Designing an antibody Fv against a bacterial SirA-like protein

The target is a bacterial SirA-like protein, with this sequence: MNSRSEPNAKFDGGETGCGELLLDLLLFMRQQPADAVVEVRALDAGAPLEIPAWCRLTKHELISMDHPLYIIKKPDQNGNSNE

The starting Fv has a heavy chain (HC) and a light chain (LC), each numbered sequentially: VH: EVQLQESGPSLVKPSQTLSLTCSVTGDSISSSSWSWIRKFPGNKLEYMGYITFFGVTNYHPSLKSRISITRDTSKNQHYLQLSSVTTEDTATYYCANIGLEYWGEGTLVTVSA VL: DIVLTQSPATLSVTPGDSVSLSCRASQSIGKNLHWYQQKSHESPRLLIKYAKTLESGIPSRFSGSGSGTDFTLSINSVETEDFGMYFCQQLGYELVTFGGGTKLEIK

Predicted complex (target, then binder):
Amino acid sequence: MNSRSEPNAKFDGGETGCGELLLDLLLFMRQQPADAVVEVRALDAGAPLEIPAWCRLTKHELISMDHPLYIIKKPDQNGNSNE
Amino acid sequence: EVQLQESGPSLVKPSQTLSLTCSVTGDSISSSSWSWIRKFPGNKLEYMGYITFFGVTNYHPSLKSRISITRDTSKNQHYLQLSSVTTEDTATYYCANIGLEYWGEGTLVTVSA
Amino acid sequence: DIVLTQSPATLSVTPGDSVSLSCRASQSIGKNLHWYQQKSHESPRLLIKYAKTLESGIPSRFSGSGSGTDFTLSINSVETEDFGMYFCQQLGYELVTFGGGTKLEIK
């Protein structure tokens, strides 16, 4: 078990399929402040491929992946993560 | 129930492009995210690549110069193109959802002069 | 690239025997290892996900163990319907890979 910091917010996608889950996540993350650290729970079997690819596309930093839990960080206002 | 079915030619000549279609039918809401896998003679499985919900693709490094995975979400179909085939591309080709939970029946493609 | 090495390549047993199939990863993959069965002329069937979670509908004689680099699929009291190919698979960061398979055959 990796040590972890407390996230700023949690998003529970539950058993929702990754298409609907990622659309909901996009809307959720738009409401978060820059640099927010969010815990995402995604039970869908595609999540281990979908979430990292979504992070690359949207420039979110994937901090950790331990299905069904994913820790991601929203980029700053200029779209930069500090990666 | 979700059903996946591969379709396309069973015989392709060397140097041609292999083109396969995966059609998704059934009760479930269709997904836009898909995988292609092939099984060689001798029972070796190779994961070929995927396309994600938002259209990000990733391909096996050995196929990267020859492979294209695309989709038409309005038809619930996704497609595999593999160019410049040789006899080493003879395999049973499967489509599957990106999470590899549901697989098509597979279609044997023979590459032969 | 993560390489999954399965052993033995072939395992010959009599129904009723208990067996273990090995899968070793070239680097640590945590618990991200899945097991599939494929019988002749069928598509692969998911047996075990995340090293040890039995998929719904799979008989309890199947079990999985291990983490990191060494993983085992166990079949307690092999039945005649269990003969076929077994593959391990990792669904890791960026890439999916399969092991070379173990053929379980009747002795």

No experiment stands behind the structures or binding outcomes described here; all of them are computed predictions.

The first variant, HC F53H, comes out as a possible no-op for predicted affinity. In the starting design, this CDR-H2 phenylalanine rests against target G19 and L23, while its backbone hydrogen-bonds to target E50. Histidine keeps the contact with G19, gives up L23, and picks up C18 and E50, still with a hydrogen bond to the latter. A more polar ring seems able to do a comparable job with slightly different neighbours. The starting design remains the running best.

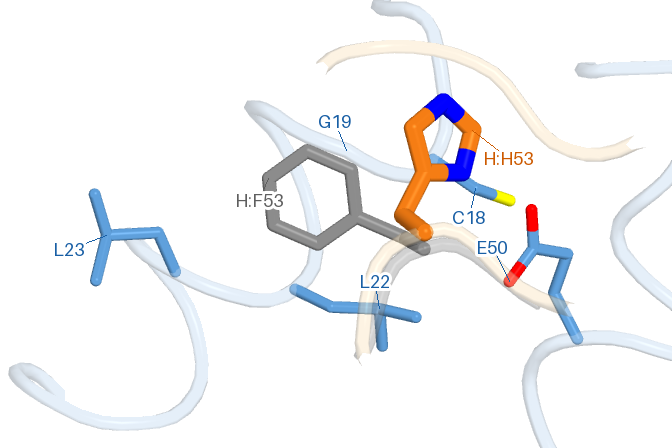
HC F53H beside target C18, G19, L23 and E50, with the old side chain in gray, the new one in orange and target residues in blue. Dashes in these pictures mark polar contacts in a single prediction; some don't hold up in repeat predictions, and the text doesn't count them.

With HC G99M, predicted binding goes down. The glycine in CDR-H3 only grazes target A45 and G46. Methionine makes fuller contact with target D44 and A45, but HC E101 loses its own contact with A45. The added bulk may simply displace a useful neighbour, and the loop may also miss the flexibility of glycine. The substitution is dropped.

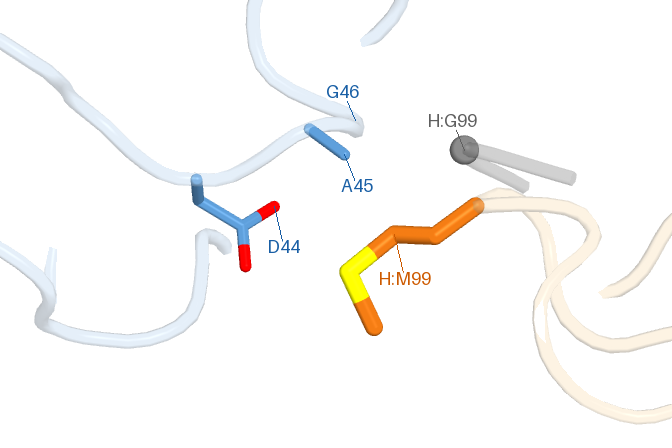
HC G99M with target D44, A45 and G46.

As far as modelled binding goes, LC Y93F is neutral. The tyrosine in CDR-L3 lies against target P52 and M65, whereas phenylalanine, which lacks only the hydroxyl, just brushes M65. Neither the hydroxyl nor the closer packing appears to be decisive. With nothing gained, tyrosine stays.

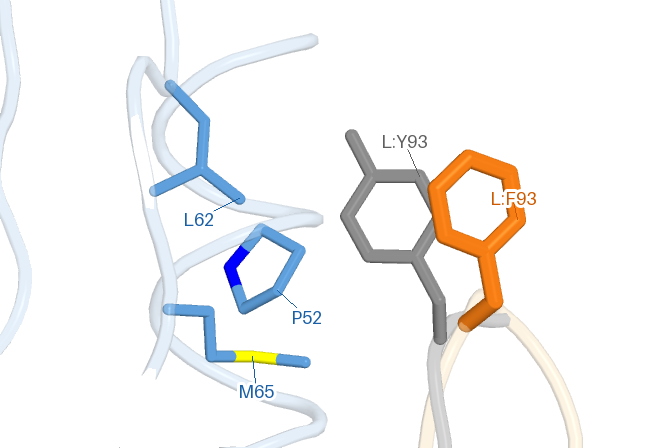
LC Y93F with target P52, L62 and M65.

The binder with HC F53A is expected to bind less avidly than the running best. Alanine preserves the backbone hydrogen bond to target E50, but no longer reaches target G19 or L23. Read alongside the histidine variant, this suggests that the position needs a side chain large enough to cover some target surface, which either ring can do and a methyl group cannot. Phenylalanine is retained.

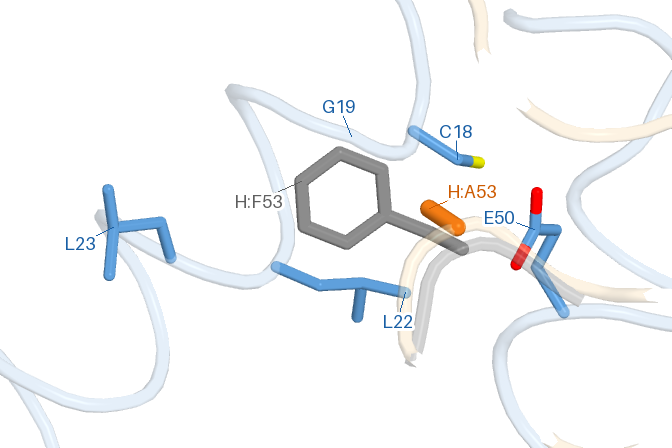
HC F53A with target C18, G19, L22, L23 and E50.

HC S33H is flagged for a large loss of predicted affinity. The serine in CDR-H1 forms a hydrogen bond with target E50, and a small hydroxyl is a natural partner for glutamate. With histidine there, the complex cannot be modelled with confidence, so there are no new contacts to interpret. One plausible reason is that the ring is too big for the space the serine occupies.

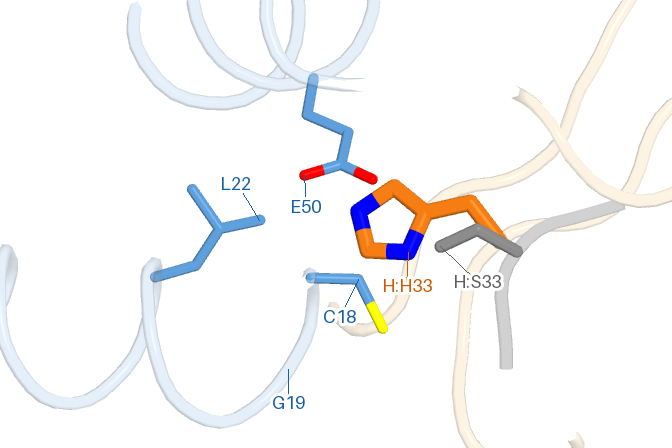
HC S33H with target C18, G19, L22 and E50.

Computed binding falls steeply with HC V56K. This CDR-H2 valine sits on target A53 and L57, a nonpolar patch on one face of a helix. The lysine variant yields no reliable bound arrangement. A long, charged side chain is probably a poor match here, since burying it would strip away water without offering a compensating charge in that patch.

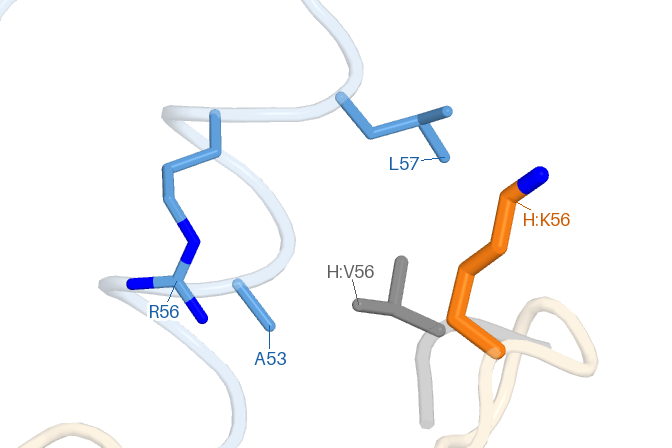
HC V56K with target A53, R56 and L57.

For binding the target, HC T52L is predicted to be strongly detrimental. The threonine, also in CDR-H2, is tucked against target E50, and once it becomes leucine the placement of the binder is uncertain. Leucine is larger and has no hydroxyl, so it could crowd the glutamate or leave it in less polar surroundings.

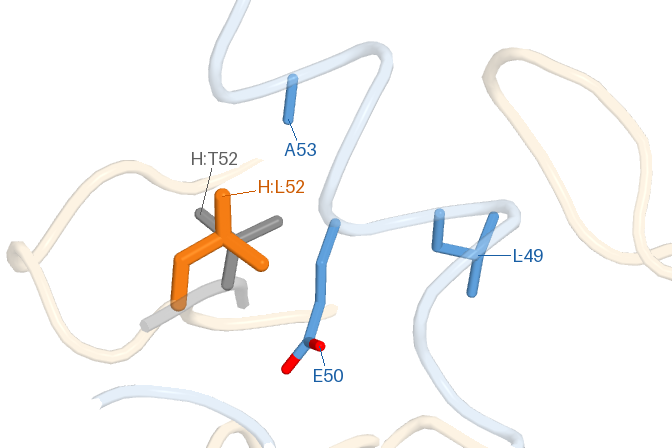
HC T52L with target L49, E50 and A53.

The HC S33N variant is expected to bind far less avidly than the running best. Asparagine can donate hydrogen bonds, so in principle it could replace the bond from serine to target E50, yet no trustworthy complex emerges. Two larger polar residues have now fared badly at this position, which suggests that the short reach of serine matters as well as its polarity.

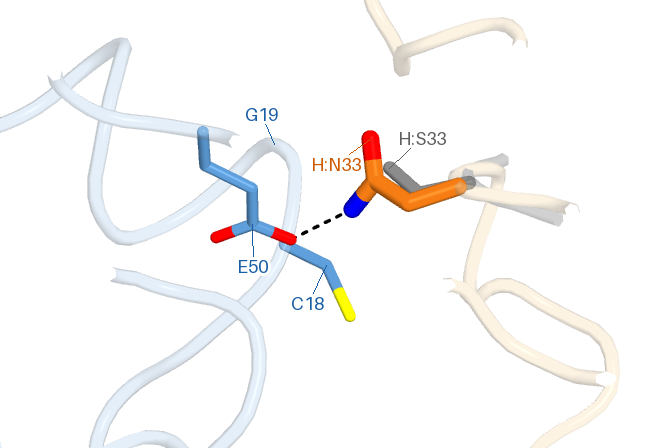
HC S33N with target C18, G19 and E50.

The prediction for HC T52K is a large affinity loss. Threonine contacts target E50, and lysine might seem to offer that glutamate a salt bridge, but the modelling gives no dependable structure in which to look for one. Leucine and lysine differ greatly in chemistry and are both longer than threonine, so limited room is the simplest explanation for the pair. The starting design is still the running best.

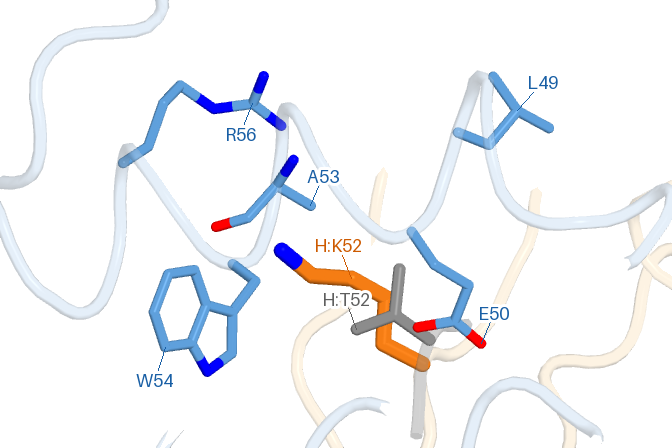
HC T52K laid onto the earlier design's pose, with target L49, E50, A53, W54 and R56.

With HC W34F, predicted binding goes up. Neither the tryptophan nor the phenylalanine at this CDR-H1 position makes a persistent contact with the target, so the contacts do not explain the gain. A smaller aromatic side chain might adjust how the loop presents neighbouring HC S33, but that is conjecture. The substitution is carried forward, and this variant becomes the running best.

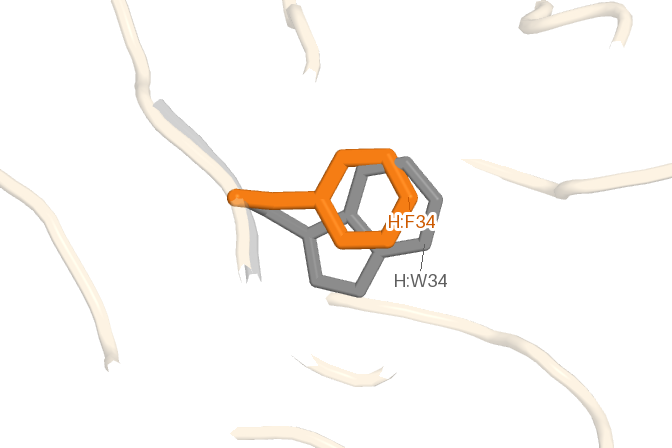
HC W34F, with no target residue near enough to be drawn.

Added on top of HC W34F, HC S31T is beneficial for modelled binding. The serine in CDR-H1 has no lasting contact with the target, while threonine lightly touches target G19. More changes nearby: HC S33 now packs against target E50, and HC F53 gains contacts with target C18 and L22. In exchange, HC T52 loses its contact with E50, HC F53 loses its backbone hydrogen bond to E50, and HC F54 loses contact with target L23.

The extra methyl group touches so little that the benefit more likely comes from this resettling of the surrounding loops, though no single contact can be given the credit. The running best now carries HC S31T/W34F.

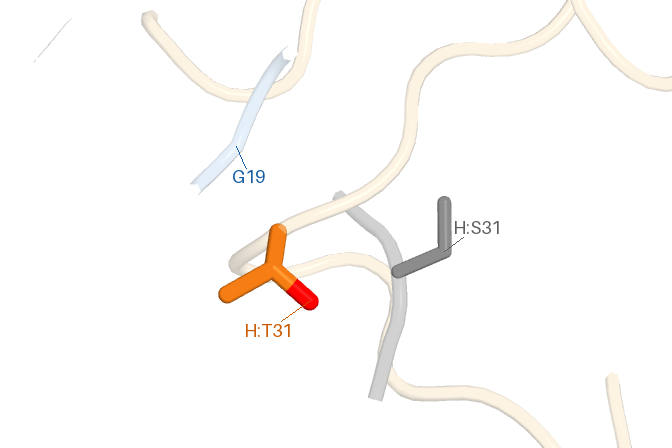
HC S31T with target G19.

The binder with HC N58F is predicted to bind about as avidly as the running best. This CDR-H2 position has no consistent contact with the target as either asparagine or phenylalanine. The added hydrophobic surface apparently finds nothing to lie against, and the substitution is not kept.

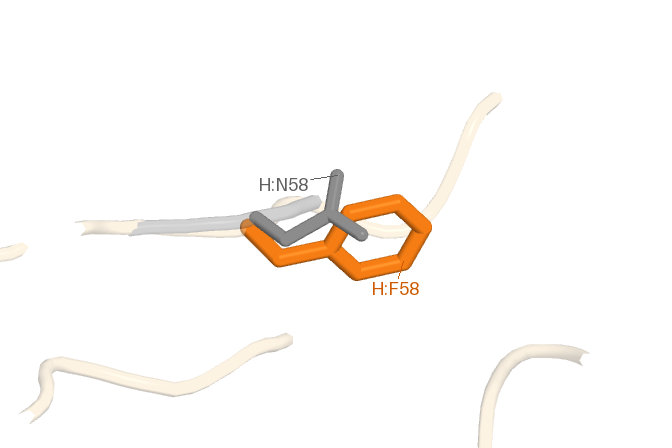
HC N58F, with no target residue close enough to show.

LC E55A registers as little or no change in computed affinity. Neither the glutamate in CDR-L2 nor the alanine replacing it engages the target steadily. That is consistent with a charge that contributes little to the interface, and the running best is unchanged.

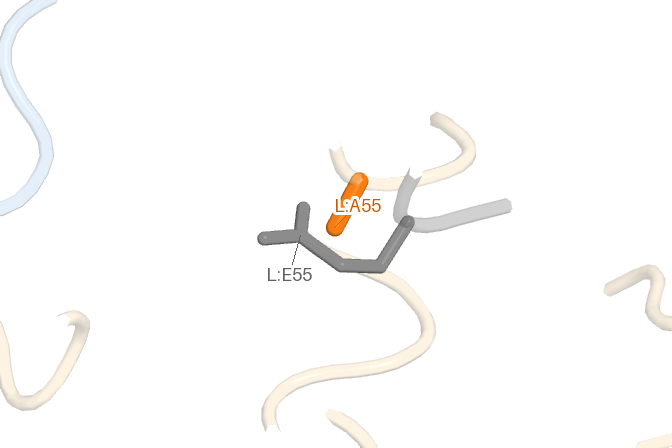
LC E55A, with no target residue within drawing range.

Predicted binding drops sharply with HC G99E. Where glycine makes only glancing contact with target A45 and G46, glutamate leaves the binder without a credible docking position. Its charge could be repelled by nearby target D44. Since uncharged methionine also hurts, though less, a reasonable reading is that bulk is unwelcome here and negative charge adds to the cost. Glycine stays.

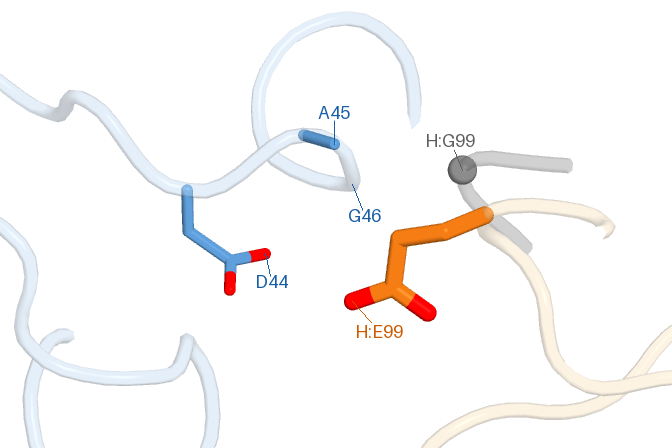
HC G99E with target D44, A45 and G46.

In terms of modelled binding, LC L91D is strongly detrimental. The leucine in CDR-L3 nestles against target P48 and L49, both nonpolar. Aspartate keeps only the contact with P48, and the binder shifts on the target. Replacing a hydrophobic side chain with a short, charged one probably removes an anchor that helps set the orientation of the Fv. Leucine is retained.

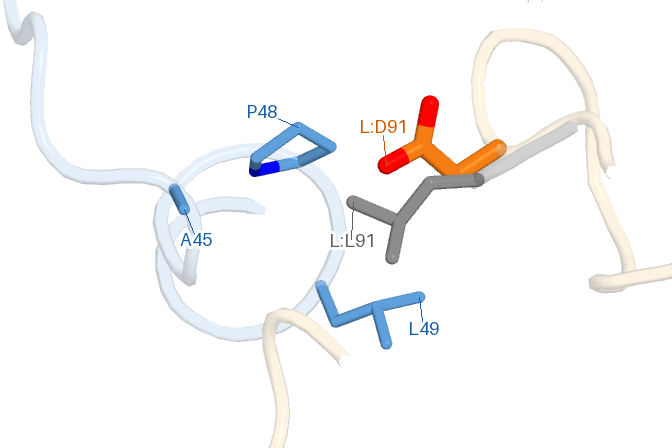
LC L91D with target A45, P48 and L49.

The binder with HC F54L is expected to hold the target less tightly than the running best. This CDR-H2 phenylalanine spans target L22, A53, W54 and L57, whereas leucine reaches only L57. HC S33 also loses its packing against target E50. Being hydrophobic does not seem to be enough at this position, where the broad aromatic ring can bridge residues from two helical stretches. The substitution is dropped.

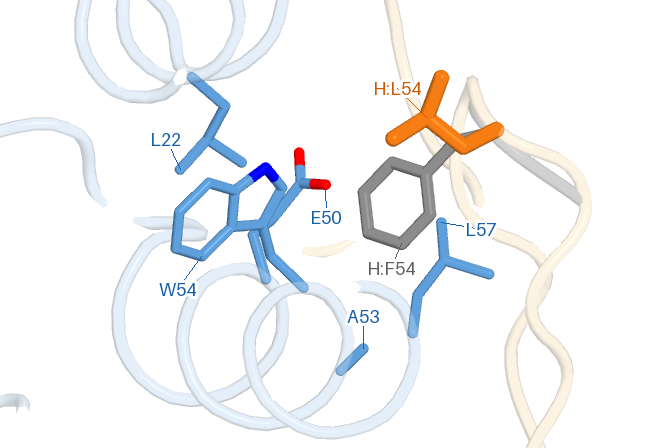
HC F54L with target L22, E50, A53, W54 and L57.

The best design overall is the starting Fv with HC S31T/W34F. It is predicted to bind better than the start, and its interface is modelled with moderate confidence. Its sequence is: VH: EVQLQESGPSLVKPSQTLSLTCSVTGDSISTSSFSWIRKFPGNKLEYMGYITFFGVTNYHPSLKSRISITRDTSKNQHYLQLSSVTTEDTATYYCANIGLEYWGEGTLVTVSA VL: DIVLTQSPATLSVTPGDSVSLSCRASQSIGKNLHWYQQKSHESPRLLIKYAKTLESGIPSRFSGSGSGTDFTLSINSVETEDFGMYFCQQLGYELVTFGGGTKLEIK

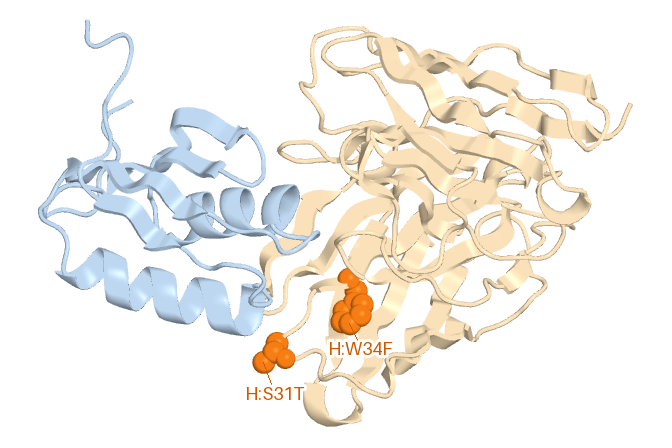
The whole final complex, with the target in pale blue, the binder in pale orange and the side chains changed by HC S31T/W34F as orange spheres.

What the predictions favor against this target is nonpolar coverage of the helix running from P48 to L57 and of the adjacent patch at C18, G19 and L22, with small polar side chains around E50. HC F54 does better as an aromatic ring than as leucine, and HC position 53 accepts phenylalanine or histidine but suffers when trimmed to alanine. HC V56, on target A53 and L57, and LC L91, on target P48 and L49, are best left hydrophobic. Near target E50, the favored residues are serine at HC 33, for its hydrogen bond, and threonine at HC 52. Glycine is preferred at HC 99, beside the target loop at A45 and G46.

In the final model, HC Y50, I98 and E101 and LC Y50 also contact the target, and LC E94 forms a salt bridge with target R56, but none of these positions is tested by a variant. LC Y93 contacts the target too and tolerates phenylalanine.

The predictions argue against larger side chains at HC 33, 52 and 99, against charges on the nonpolar patches, and against removing the rings at HC 53 and 54. They favor keeping those residues in place and making modest changes beside them in CDR-H1, where threonine at HC 31 and phenylalanine at HC 34 each improve predicted binding while touching the target little or not at all.